# Nanobody edits at a helical surface of ribonuclease VapC

The nanobody covered a mostly helical surface of ribonuclease VapC from an Actinomycetota bacterium. There, nonpolar side chains lay among polar and charged ones, and short loops offered backbone groups for hydrogen bonding. All structures and outcomes described here were predicted by computation, and none was measured.

Target sequence: MFMLDTNVLIALQKGDQEVARKLSTLNQESVGISSIVELEFRAGLIRETADSRSYQIGHAILDSVRVYPFDSSAATSGARLKLLSKNSNKMDTLIAAHAIAMGRVLVTNNTKDFENIPGLKLDNWAE

Starting nanobody: QVQLQESGGGLVQAGGSLRLSCAASGNISRILWMGWYRQAPGKEREFVAAIFVVGTINYADSVKGRFTISRDNAKNTVYLQMNSLKPEDTAVYYCASNFRTYWGQGTQVTVSS

Modelled complex:
Amino acid sequence: MFMLDTNVLIALQKGDQEVARKLSTLNQESVGISSIVELEFRAGLIRETADSRSYQIGHAILDSVRVYPFDSSAATSGARLKLLSKNSNKMDTLIAAHAIAMGRVLVTNNTKDFENIPGLKLDNWAE
Amino acid sequence: QVQLQESGGGLVQAGGSLRLSCAASGNISRILWMGWYRQAPGKEREFVAAIFVVGTINYADSVKGRFTISRDNAKNTVYLQMNSLKPEDTAVYYCASNFRTYWGQGTQVTVSS
């Protein structure tokens, strides 16, 4: 059971072979994103030329992937992480808190950003 | 919102070839990838091949070098060219899109010795 980081969605948008290969073998219920990831990904899409191929692919990704709302359980997890970090307001902290709250593995292309977060399970589909 | 229709299945001798087609209709702008999955009697559905709108292609190890997936964008149709068929390739072949959100009804492929 996986939750995807923003950079994994960007990789899929750009046709990254390893991310695409992994996703094509998984069922829909095994994979999702936090609404925080949705926020970051949509912010990127707003900067793109409307009707470009990248823009169209990006919206198709959002329409296809399960999006989980950042709810009270995620907020409780985030509050605990905030006590442990001087810079706890970063989007990465919220994404990690959500994955922890759901008991899911966070998939990211940049595990360094998350490696010091207690209780977080990580995977990198590029490796 | 997306409808998928497979065709091209049938009975073929081992070593032979078949070409499957999957035509997509409806809200086709939602399609990120289309792929083929197969289910032999008594087994779970397994991945065969997928082609992404950005051109990336992925094959299961068991079919690499024998099967070729391709797309005709004008017809919104994906093809699976199956060569050097083996009895082990006998299955119902399903077309699916994206995270297996949309499925076709399946087409039977039977490979006899």
């Amino acid at each position: 059971m996986f939750m995807l980081d923003t950079n994994v969605l960007i990789a899929l948008q750009k046709g990254d072979q390893e991310v695409a290969r992994k996703l094509s073998t998984l069922n829909q219920e095994s994979v999702g994103i936090s609404s925080i990831v949705e926020l970051e990904f949509r912010a990127g899409l707003i900067r793109e030329t409307a009707d470009s191929r990248s823009y169209q692919i990006g919206h198709a990704i959002l329409d296809s992937v399960r999006v989980y709302p950042f709810d009270s359980s995620a907020a409780t997890s985030g509050a605990r992480l905030k006590l442990l970090s001087k810079n706890s307001n970063k989007m990465d902290t919220l994404i990690a808190a959500h994955a922890i709250a759901m008991g899911r593995v966070l998939v990211t292309n940049n595990t360094k950003d998350f490696e010091n977060i207690p209780g977080l399970k990580l995977d990198n589909w590029a490796e | 919102q997306v409808q998928l229709q497979e065709s091209g299945g049938g009975l073929v001798q081992a070593g032979g070839s078949l070409r499957l087609s999957c035509a997509a209709s409806g809200n086709i702008s939602r399609i990120l990838w289309m792929g083929w999955y197969r289910q032999a009697p008594g087994k779970e559905r397994e991945f065969v091949a997928a082609i992404f709108v950005v051109g990336t292609i992925n094959y299961a190890d068991s079919v690499k070098g024998r099967f070729t997936i391709s797309r005709d964008n004008a017809k919104n149709t994906v093809y699976l060219q199956m060569n050097s068929l083996k009895p082990e390739d006998t299955a119902v072949y399903y077309c699916a899109s994206n995270f297996r959100t949309y499925w076709g009804q399946g087409t039977q492929v039977t490979v006899s010795s």

Residues are numbered sequentially along each chain, not by an antibody scheme. Each step edited the current lead, the best design up to that point, and was compared with it.

## Step 1: V53I

V53I enlarged Val53 in CDR2, whose backbone hydrogen-bonded to target Arg53. Predicted binding was about unchanged, and the edit was not kept. Ile53 preserved the bond and reached target Ile57, but that added contact apparently counted for little.

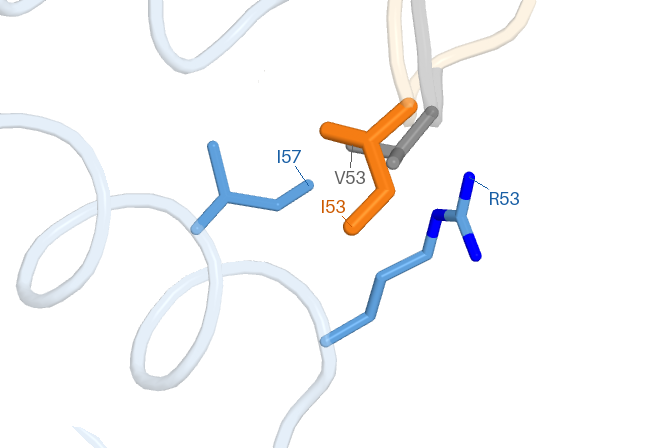
V53I beside target Arg53 and Ile57, with the old side chain gray, the new one orange and target residues blue. Here and below, any dashes link polar atoms that lie close in one sampled model; the discussion ignores those that don't recur across predictions.

## Step 2: R30T and L32S

In CDR1, R30T replaced an arginine salt-bridged to target Asp63, and L32S a leucine resting against target Ala60 and Ile61. The pair was expected to hurt and was dropped. Thr30 still touched Asp63, while Ser32 kept the leucine's partners and hydrogen-bonded to target Ser64, which lost its bond to binder Asn98. Losing the charge pair or nonpolar bulk may have been responsible.

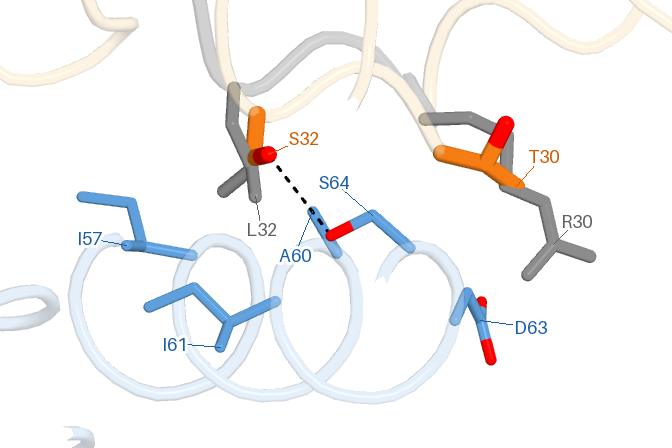
R30T and L32S near target Ala60, Ile61, Asp63 and Ser64.

## Step 3: R30Q and L32N

R30Q and L32N put neutral amides in place of the same residues, which faced target Asp63, Ala60 and Ile61. They were predicted to impair binding severely and were discarded. The binder could not be placed reliably, so no contacts explained the result, though it again suggested a need for charge or nonpolar bulk here.

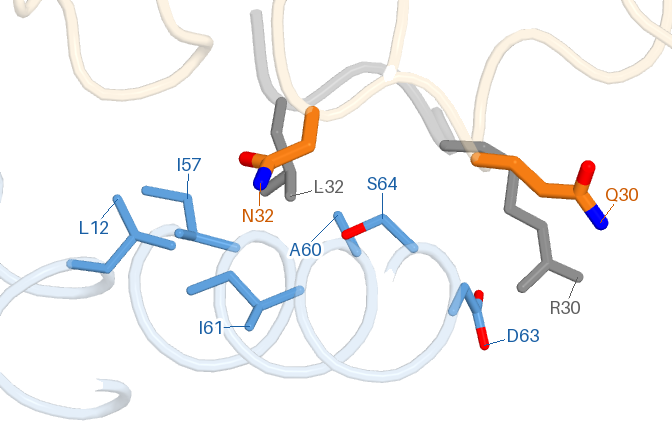
R30Q and L32N with target Ala60, Ile61 and Asp63.

## Step 4: N58G

N58G removed the side chain of CDR2 Asn58, which lay against target Arg21 and hydrogen-bonded to its backbone and to target Ser24. The edit was predicted to impair binding and was not retained. Gly58 made no lasting contact, implying that the asparagine's interactions mattered, although glycine may also have loosened the backbone.

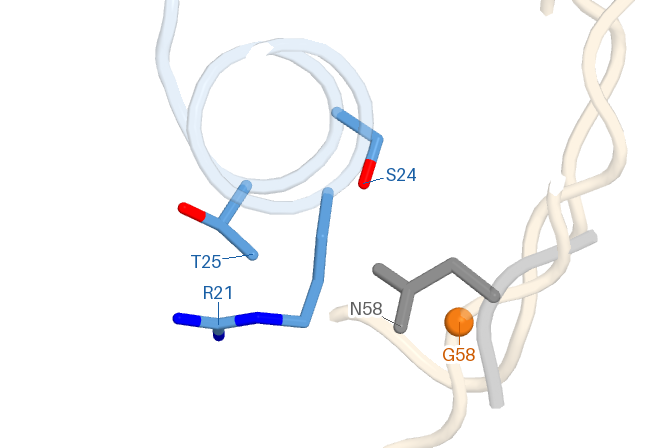
N58G opposite target Arg21, Ser24 and Thr25.

## Step 5: L32K, T56G and F99Y

L32K introduced a charge beside target Ala60 and Ile61. T56G removed a threonine contacting target Gly15 and Gln17, and F99Y added a hydroxyl to a CDR3 ring among target Leu23, Gln28, Ser64 and Val65. Together they were expected to hurt greatly, so the starting design remained the current lead. No dependable binding geometry emerged. Polar groups may have been costly in nonpolar surroundings, but no edit could be singled out.

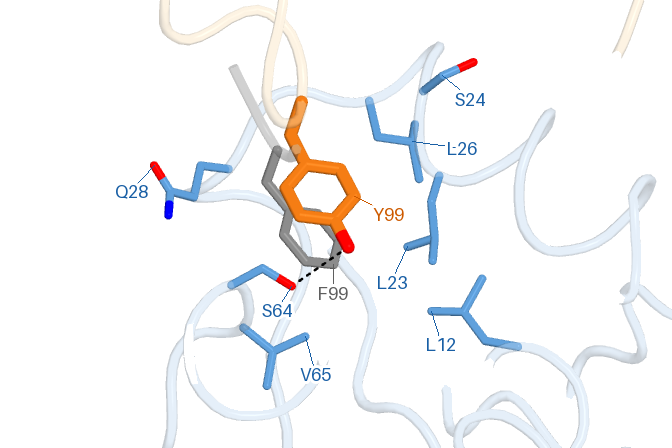
F99Y with target Leu23, Gln28, Ser64 and Val65.

## Step 6: R100Q

Arg100 in CDR3 hydrogen-bonded to the backbone of target Thr25, and R100Q made it shorter and neutral. This edit was predicted to improve binding and entered the current lead. Gln100 bonded to the backbone of target Leu26 and lay against target Asn27, suggesting that an amide fitted this loop better than the long, charged arginine.

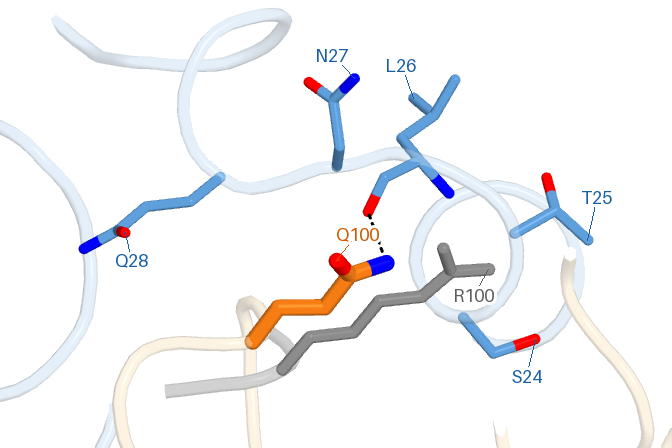
R100Q alongside target Thr25, Leu26 and Asn27.

## Step 7: T56N and Y102F

T56N replaced a threonine now touching target Gln17 and Arg21, while Y102F removed the hydroxyl from a CDR3 tyrosine that grazed target Asp63 and Ser64. The combination was expected to hurt and was set aside. Asn56 hydrogen-bonded to Gln17, but Phe102 had no persistent contact, and binder Asn58 lost its bond to the Arg21 backbone. Either loss could have outweighed the gain.

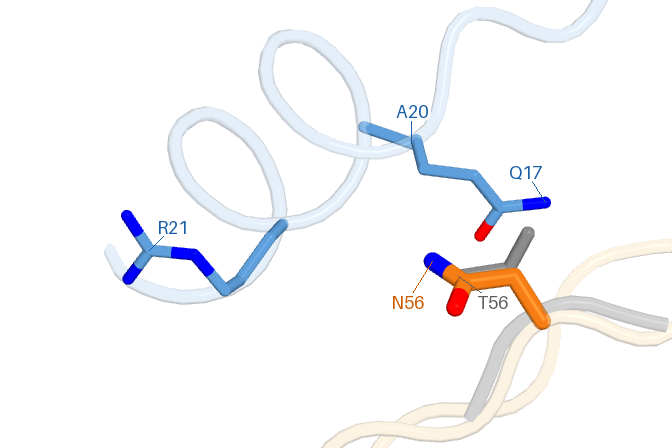
T56N near target Gln17, Ala20 and Arg21.

## Step 8: W33L, V53I and V54T

W33L shrank a CDR1 tryptophan lying against target Leu12 and Leu23. V53I and V54T replaced valines that only brushed target Arg53 and, for Val54, target Gly15. A large improvement in binding was predicted, and all three were carried forward.

The binder shifted, leaving Leu33 just within reach of target Ser24. Ile53 and Thr54 both met target Ile57, the Ile53 backbone bonded to Arg53, and Thr54 touched Gly15. Binder Phe52 reached Leu12, and binder Thr56 bonded to the Gly15 backbone. Removing the bulky ring may have let CDR2 settle closer, although only V53I had been tried alone, with little effect.

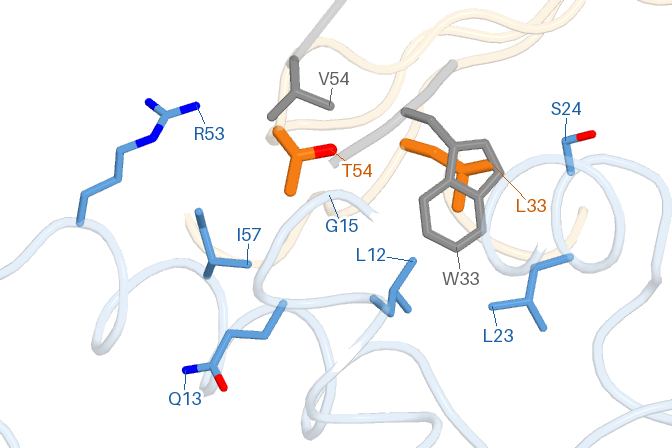
W33L and V54T among target Leu12, Gly15, Leu23, Ser24 and Ile57.

## Step 9: S29H, R30I and N98F

S29H changed a serine that skimmed target Ala60, R30I the arginine paired with target Asp63, and N98F an asparagine against target Ser64. The set was predicted to impair binding sharply and was rejected. His29 found no stable partner, Ile30 met target Gln56 and Ala60, and Phe98 touched target Leu23. The lost salt bridge and the added CDR3 bulk were both plausible causes.

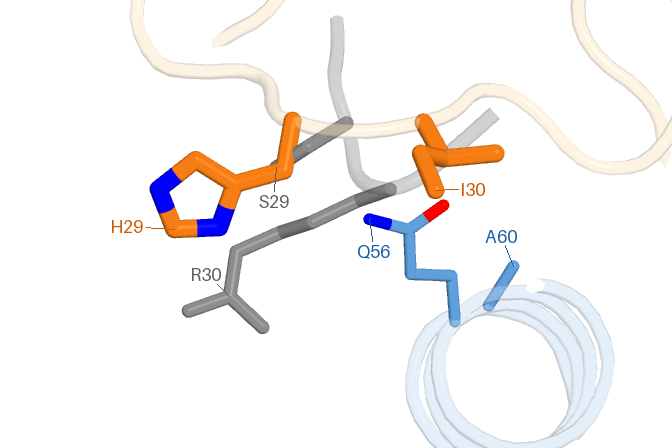
S29H and R30I near target Gln56 and Ala60, with the old binder overlaid on the new pose.

## Step 10: N98L

N98L exchanged the amide beside target Ser64 for a nonpolar side chain of similar size. It was expected to hurt greatly, and Asn98 stayed. Leu98 touched target Leu23 as well as Ser64, but binder Thr54 lost target Ile57, and binder Thr56 lost its bond to target Gly15. The local gain seemingly disturbed the seating of CDR2.

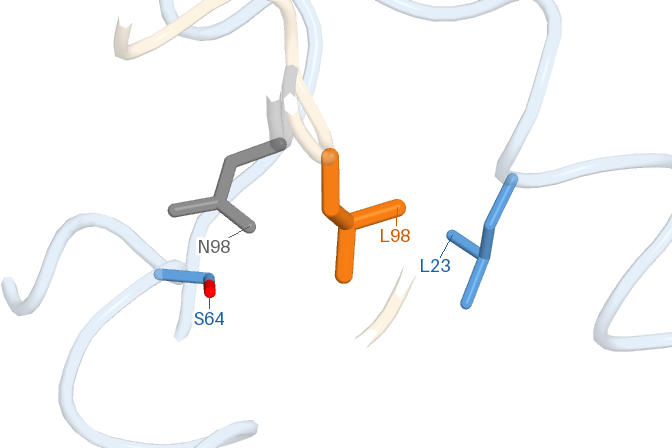
N98L beside target Leu23 and Ser64.

## Step 11: T56L and N98R

T56L replaced a threonine bonded to target Gly15 and touching target Gln17 and Ala20, while N98R lengthened the residue against target Ser64. A large impairment of binding was predicted, and neither was kept. Leu56 touched Gly15 and Gln17 without the hydrogen bond, and Arg98 hardly engaged target Asp63 or Ser64. Both sites may have preferred compact polar residues.

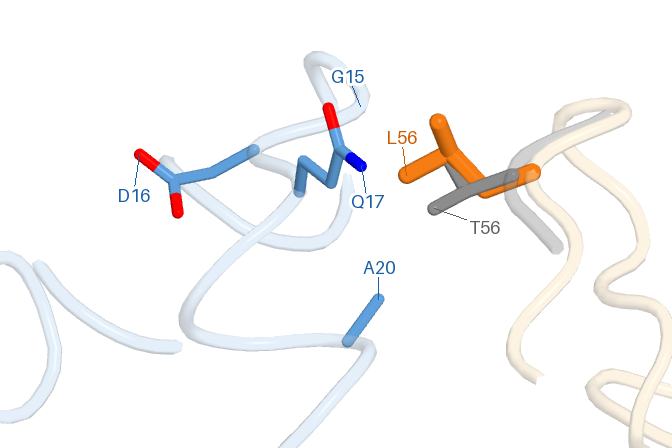
T56L with target Gly15, Asp16, Gln17 and Ala20.

## Step 12: L33Q, I53V and T56S

L33Q altered a leucine that grazed target Ser24. I53V trimmed the residue contacting target Arg53 and Ile57, and T56S the one contacting target Gly15, Gln17 and Ala20. These edits were expected to hurt badly and were abandoned. Val53 kept its contacts, Gln33 held none, and Ser56 retained only the Gly15 bond. Binder Phe99 also lost target Leu26 and Val31, so looser packing may have contributed.

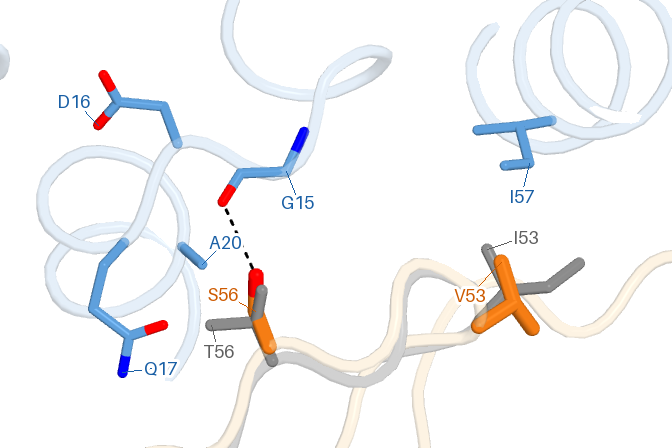
I53V and T56S near target Gly15, Gln17, Ala20 and Ile57.

## Step 13: L33W, I53A and Q100E

L33W restored tryptophan near target Ser24, and I53A shortened the side chain on target Ile57. Q100E made an acid of the glutamine then contacting target Thr25 and Asn27. They were predicted to impair binding strongly, leaving the current lead unchanged. Trp33 met target Leu23 and Ser24, Ala53 lost Ile57, and Glu100 kept only Asn27. Binder Phe52 and Thr54 lost target Leu12 and Gly15, respectively, suggesting a partial reversal of the earlier shift.

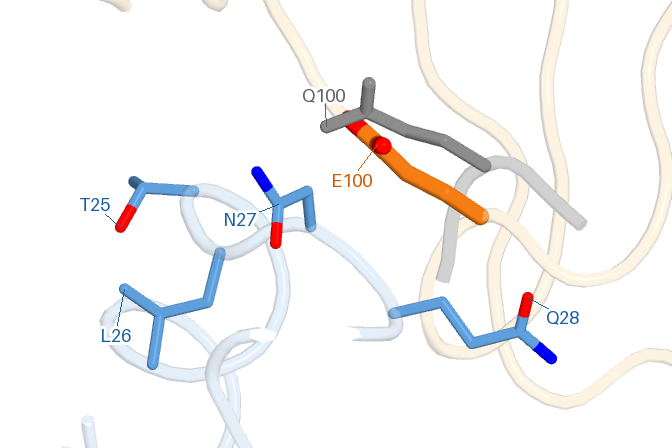
Q100E alongside target Thr25, Leu26, Asn27 and Gln28.

## Step 14: T56N and F99L

T56N changed the threonine at target Gly15, Gln17 and Ala20, and F99L the ring whose neighbors included target Leu23, Gln28, Val31 and Val65. The pair was expected to help, and both joined the current lead.

Asn56 kept the Gly15 backbone bond and added one to Gln17. Leu99 touched less of the target but retained Leu23, Val65 and the main-chain bond to Gln28, while binder Arg30 gained target His59 and Ala60. Richer hydrogen bonding or an easier CDR3 fit could explain the gain. Because T56N had also been part of an unfavorable pair, its own contribution remained uncertain.

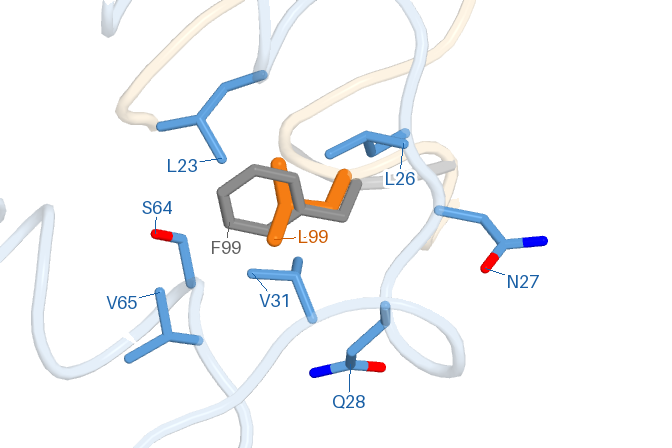
F99L among target Leu23, Asn27, Gln28, Val31 and Val65.

## Step 15: F52I, N56L and I57Q

F52I removed the ring on target Leu12 and Ala20, and N56L the amide bonded to target Gly15 and Gln17. I57Q replaced binder Ile57, whose backbone also bonded to Gln17. Predicted to impair binding, the edits were not adopted. Ile52 only skimmed target Ala20 and Ser24, Leu56 made contact without hydrogen bonds, and Gln57 disengaged. CDR2 had probably lost both shape fit and polar anchoring.

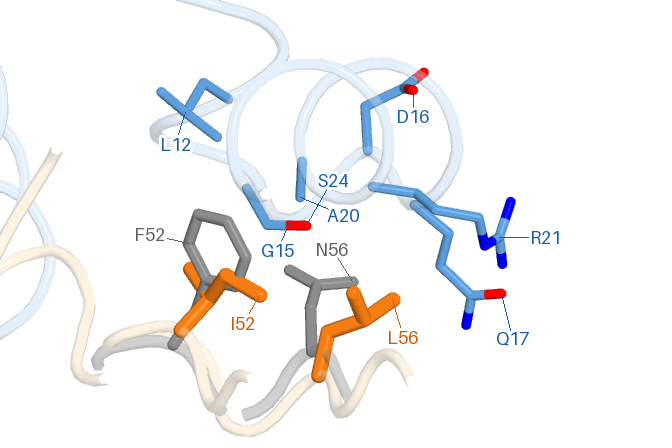
F52I and N56L near target Leu12, Gly15, Gln17, Ala20 and Arg21.

## Step 16: L32F

L32F enlarged the leucine against target Ala60, Ile61 and Ser64. It was expected neither to help nor to hurt appreciably, so Leu32 remained. Phe32 kept Ala60 and Ile61 and reached target Leu12, but binder Phe52 lost Leu12, suggesting an even trade.

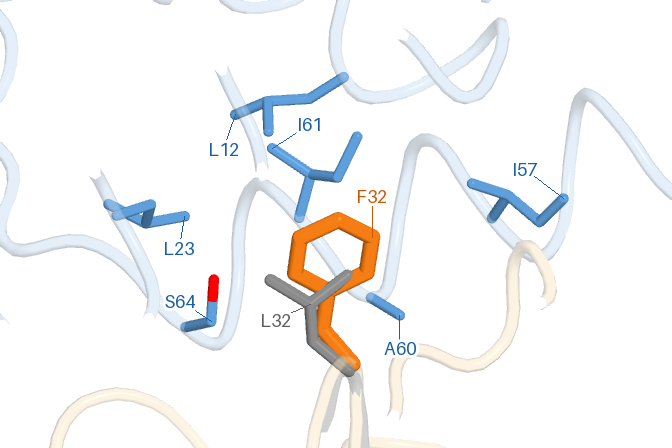
L32F beside target Leu12, Ala60, Ile61 and Ser64.

## The design with W33L, V53I, V54T, T56N, F99L and R100Q

The best design combined the edits of steps 6, 8 and 14. It was predicted to bind far better than the starting nanobody, with a confidently modelled interface.

Final sequence: QVQLQESGGGLVQAGGSLRLSCAASGNISRILLMGWYRQAPGKEREFVAAIFITGNINYADSVKGRFTISRDNAKNTVYLQMNSLKPEDTAVYYCASNLQTYWGQGTQVTVSS

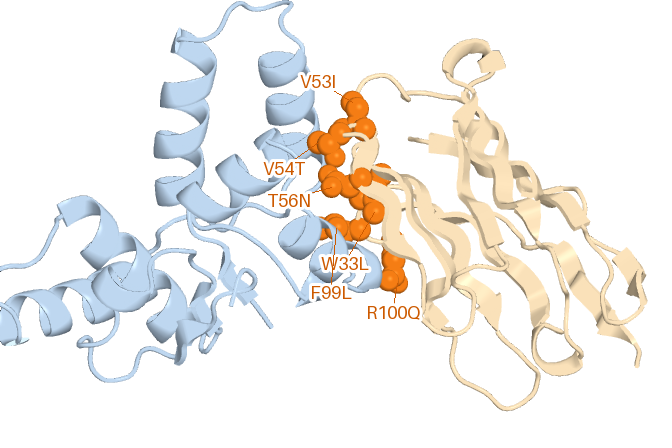
The final complex, with the target pale blue, the binder pale orange and side chains that differ from the start as orange spheres.

In CDR1, the predictions favored a positive Arg30 opposite target Asp63 and a nonpolar leucine or phenylalanine at position 32 against target Ala60 and Ile61. Leu33 was preferred to tryptophan, though only tested alongside other edits.

In CDR2, they favored aromatic Phe52 on target Leu12 and Ala20, with branched Ile53 and Thr54 on target Ile57. The compact amides Asn56 and Asn58 supplied hydrogen bonds to target Gly15, Gln17 and Ser24. In CDR3, they favored polar Asn98 at target Ser64, nonpolar Leu99 against target Leu23 and Val65, and neutral Gln100 beside target Asn27. Framework Tyr37 and Phe47 contacted target Ser24 but were never varied.

The predictions argued most directly against glycine at binder position 58 and leucine at 98. Combined edits also cautioned against removing Arg30, making position 32 polar, placing leucine at 56 or enlarging 98. Added nonpolar contact was not enough in itself, particularly when contacts elsewhere were lost.